The starting design is an 85-residue minibinder that lays two helices across the strands of a YadA-like family protein from Providencia stuartii. The target sequence may represent just one domain. Every structure and binding outcome here is computed, and none is measured.

Target: MEDIYRELEPKMSEIDKNTQQAISHNNLHIYDKIDLADKKYHKKHSENVKKLTVLREDFNKAQSENTAHFSQMEKKISKTTKQAYSGIASVAAMSNIPYAMNTRFSLGAGLGNYRNGNAVAVGAQYQIKENVNLRSSVSWNNSDSAVVGAGVAISW

Starting binder: SLEEEIEEEELKALEAYIRLQELALKLQKVQEELEEDEDEELEEEEEEAKKEIHAAMAELMGIMARILELKAKLKAEEKEKERNQ

On helix 1, binder L14 rests on target F105, and Y17 covers target L107, V122, G123 and A124 while hydrogen bonding to S136 and S137. Further along, binder L20, L25 and L27 meet target V138, V148 and W140 respectively. Helix 2 sets M57, L60, M61 and M64 against the target's L107, G108, V120 and V122, and its K50 forms a salt bridge with target D144.

What the first variant, L14V+Q31H, does to predicted binding is weaken it. Binder L14 lies against target F105, and Q31 hydrogen bonds to the backbone of target D144. Valine has less reach and histidine a different bonding geometry, so either end of helix 1 could suffer, but the variant has no reliable pose to check. The starting design remains the current lead.

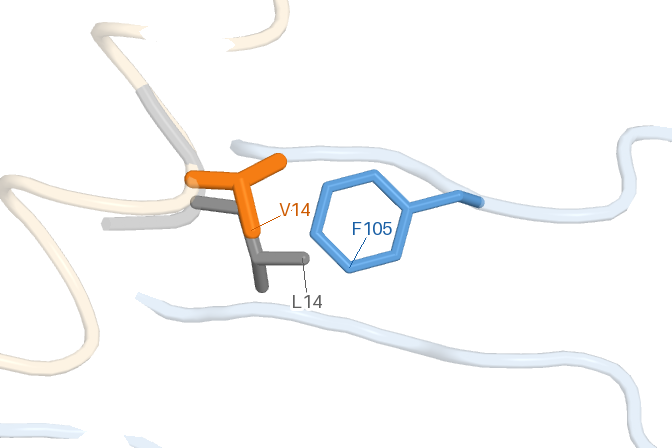
L14V beside target F105, with the old side chain in gray, the new one in orange and target residues in blue. Only one of the repeated predictions is pictured each time, with dashes for its possible hydrogen bonds; the text counts only contacts that most of the models share.

M57Q+M64S is evaluated next, and the computed call is strongly unfavorable. In the current lead, binder M57 covers target V120 and V122, and M64 covers L107 and G108. The variant cannot be placed with confidence. Polar replacements plausibly make poor partners for this greasy surface.

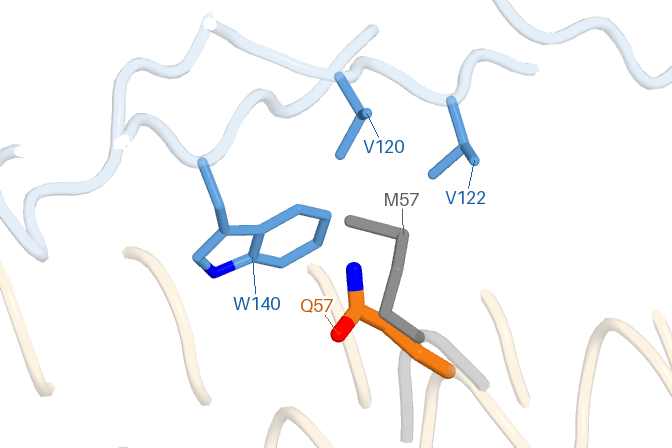
M57Q with target V120, V122 and W140.

After Y17H, the predicted affinity is higher. Histidine gives up tyrosine's contact with target L107 and its bond to the S137 backbone, but packs against V122, G123, A124 and S137 and keeps hydrogen bonding to S136. Binder E10 gains target F105, while M57 loses V120. The smaller ring may let helix 1 seat better while still satisfying the serine. Y17H is carried forward as the current lead.

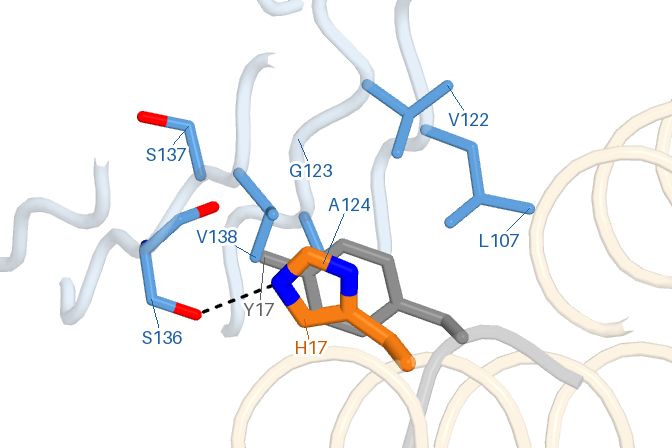
Y17H among target L107, V122, G123, A124, S136 and S137.

Taken as a pair, A24G+L27Q appears to disfavor binding heavily in the prediction. Binder A24 grazes target V138, A146 and V148, and glycine loses V138. Q27 stays on target W140, as leucine does, and adds hydrogen bonds to the D144 and A146 backbone. Meanwhile binder Q21 trades its S136 bond for one to the S137 backbone, and K50 loses its salt bridge. The new bonds may not repay that loss, and glycine could also loosen the helix.

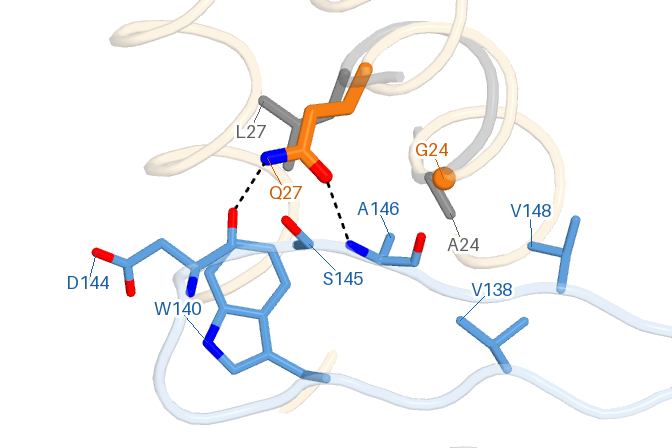
L27Q and A24G near target V138, W140, D144 and A146.

Introduced into the current lead, L20Y+M64L is a large setback for modelled binding. Binder Y20 still sits on target V138, so the contacts reveal no fault there. L64 keeps target L107 but no longer reaches G108. Unbranched methionine may follow this flat patch better than leucine, though the bulk of tyrosine could matter just as much.

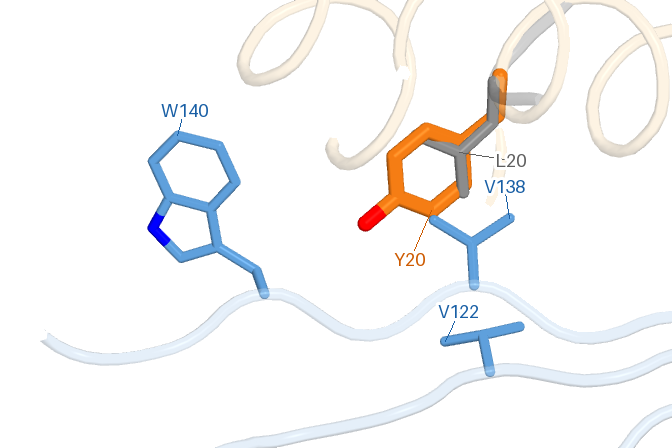
L20Y with target V122, V138 and W140.

What L20H+A24L is expected to do to binding is weaken it sharply. The swaps put a polar ring where binder L20 meets target V138 and a larger side chain where A24 skims the sheet. No dependable pose emerges, leaving poorer hydrophobic cover and crowding as possible causes.

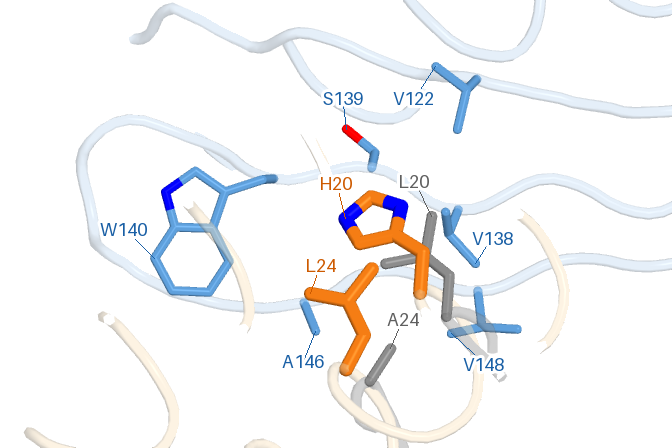
A24L and L20H near target V138, W140, A146 and V148.

For A24F+Q31S, the computed call is strongly unfavorable. Binder A24 only brushes target V138, A146 and V148, but a light contact need not mean room for a phenyl ring. Serine may also be too short for the bond that Q31 makes to the target D144 backbone. The predicted placement is too uncertain to test either idea.

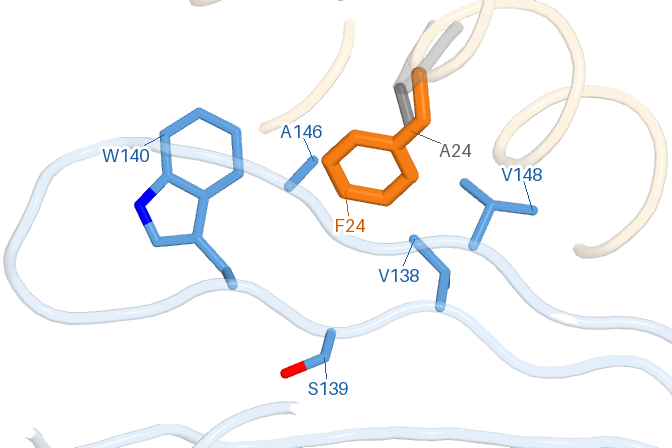
A24F facing target V138, W140, A146 and V148.

After E10D+A24Y, the predicted affinity is much lower. Aspartate shortens the binder side chain that lies on target F105, and tyrosine adds bulk at binder position 24. Again there is no trustworthy pose. Leucine, phenylalanine and tyrosine at 24 have each accompanied a large loss, which suggests tight space, although each came with another swap.

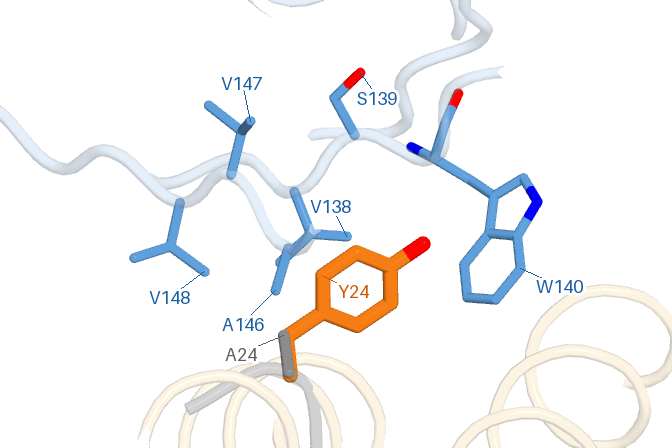
A24Y facing target V138, W140, A146 and V148.

Taken together, K50R+M64D appears strongly to disfavor predicted binding. Binder K50 lies along target W140 and pairs with D144, and arginine preserves its charge. Aspartate instead brings a charge to where M64 covers target L107 and G108. That makes M64D the likelier culprit on chemical grounds, but no clear pose is available to support this.

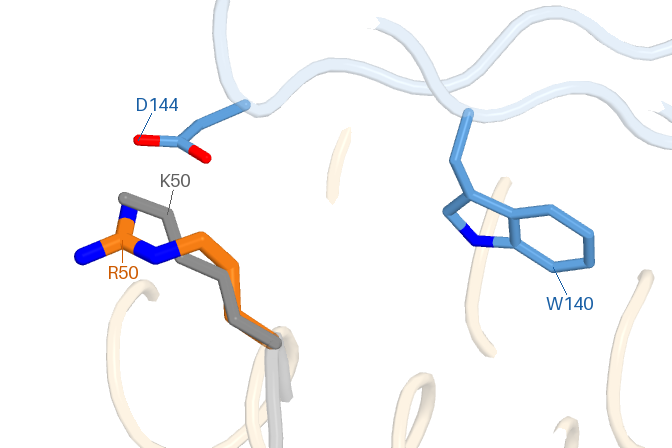
K50R with target W140 and D144.

Introduced into the current lead, Q21I+H54K is an improvement for modelled binding. Binder Q21 hydrogen bonds to target S136 and packs against V138, whereas isoleucine only skims these and V148. K54 keeps histidine's packing on target W140 without its hydrogen bond. Binder M57 gains target V120 and A121, while L60 loses V122. Better seating of M57 may outweigh the lost bonds, though neither swap can take the credit alone. Both join Y17H in the current lead.

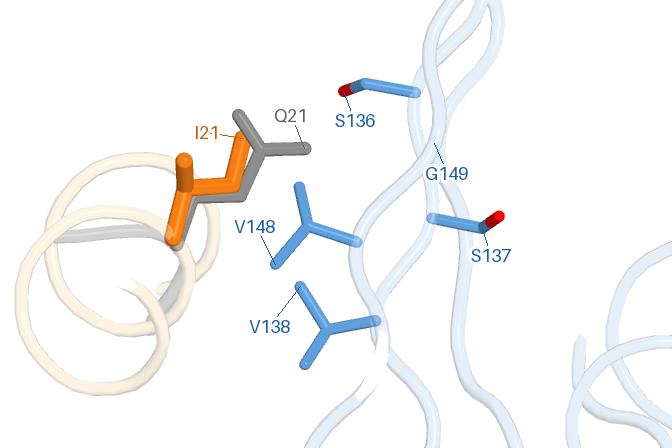
Q21I near target S136, V138 and V148.

What E10F+M57S does to predicted binding is weaken it greatly. Binder F10 adds target L107 to the existing F105 contact, though A13 comes off F105. S57 keeps no stable hold on the target, where methionine spans V120, A121, V122 and W140. Binder L60 regains V122, but that probably cannot replace so much hydrophobic cover.

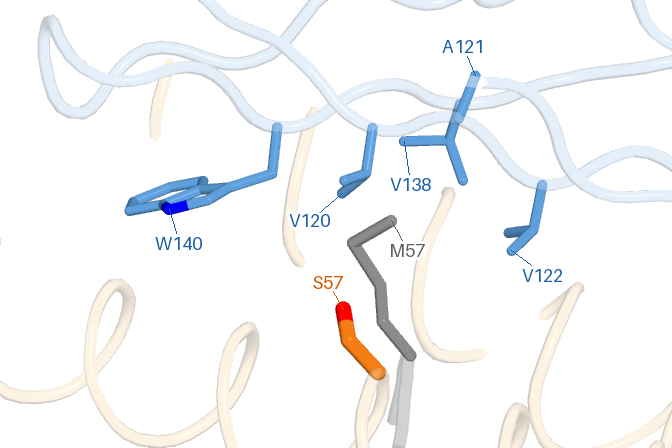
M57S with target V120, A121, V122 and W140.

I21M+I67L is evaluated next, and the computed call is about neutral. Binder M21 rests more fully on target S136 and V138 than isoleucine does, while L67 loses the faint contact of I67 with target L107. The effects may be small or may cancel. The current lead keeps both isoleucines.

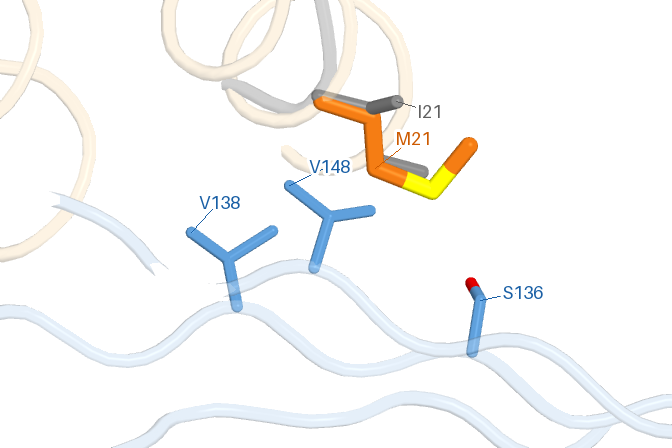
I21M near target S136, V138 and V148.

After M57S+M64G, the expected affinity is much lower. Binder S57 again makes no lasting contact, and G64 only grazes target L107, where methionine covers both it and G108. Binder K54 also leaves target W140 and M61 leaves A109, although L60 picks up V122. Removing both long side chains seems to strip helix 2 of much of its grip.

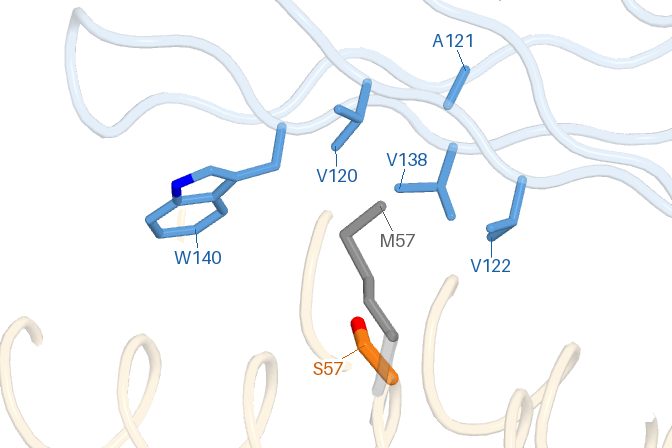
M57S beside target V120, A121, V122 and W140.

Taken as a pair, L14M+I21V appears to favor binding in the prediction. Binder M14 keeps leucine's contact with target F105 and extends to Y126, a natural fit for a flexible sulfur-bearing chain among aromatic rings. V21 settles on target V138, which isoleucine only brushes. Binder H17 gains packing on target S136, and M61 loses A109. Either swap could be responsible, and both enter the current lead.

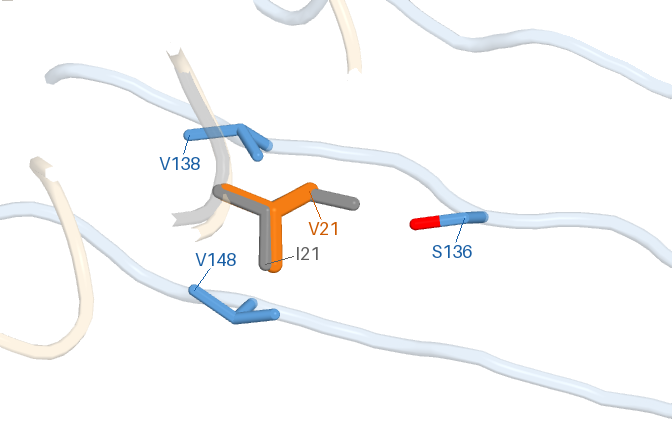
I21V near target S136, V138 and V148.

Introduced into this binder, H17Y is a setback for modelled binding. Tyrosine reaches target L107 and V122 and adds a bond to the S137 backbone, and binder L60 gains V122. However, binder E10 and A13 lose target F105, and M14 loses Y126. The larger ring may shift the start of helix 1 away from these aromatics. This agrees with the earlier swap in the opposite direction, and H17 stays.

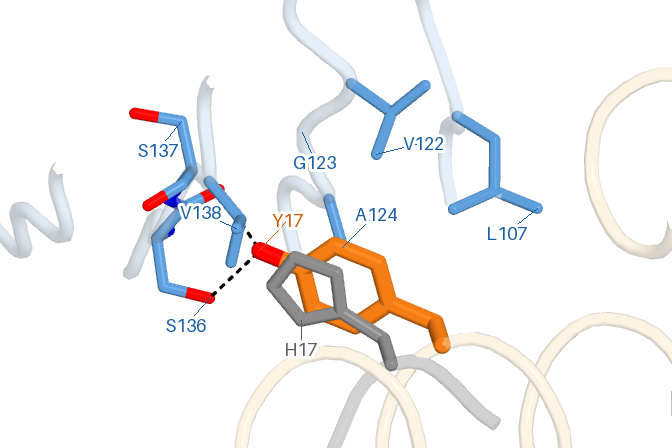
H17Y among target L107, V122, G123, A124, S136 and S137.

The best design overall carries L14M+Y17H+Q21V+H54K. It has a confidently modelled interface and is predicted to bind far better than the starting design.

Final binder: SLEEEIEEEELKAMEAHIRLVELALKLQKVQEELEEDEDEELEEEEEEAKKEIKAAMAELMGIMARILELKAKLKAEEKEKERNQ

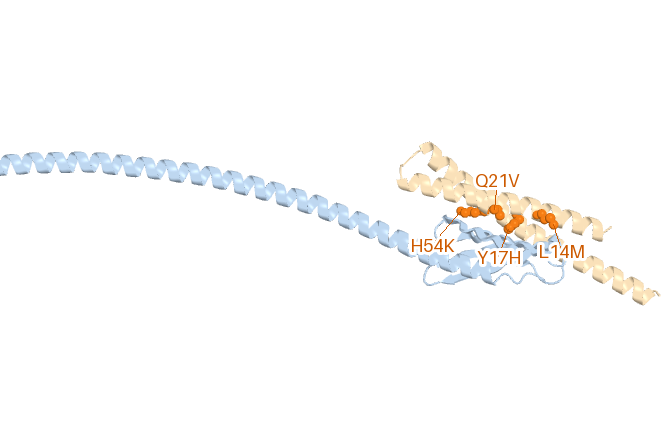
The whole final complex, with the target in pale blue, the binder in pale orange and the side chains that differ from the start as orange spheres.

The predictions favor a binder that covers this sheet with close-fitting hydrophobic side chains and a few well-placed polar groups. On helix 1, the clearest preference is histidine over tyrosine at 17, lying across target G123 and A124 and bonding to S136. Paired swaps give more tentative support to methionine at 14 for target F105 and Y126, leucine at 20 and a nonpolar residue such as valine at 21 for V138, and alanine at 24.

On helix 2, the predictions favor long, flexible hydrophobic chains: M57 over target V120 to V122 and W140, and M64 over L107 and G108. Binder L27, I53, K50 and K54 gather around target W140, with K50 also pairing with D144, while Q28 and Q31 bond to the nearby target backbone. The changes to avoid, all seen only in pairs, are small or polar residues at 57 and 64, leucine at 64, rings at 20, and bulk or glycine at 24. Extra contacts at one position are a poor guide when they come with losses elsewhere along the helices.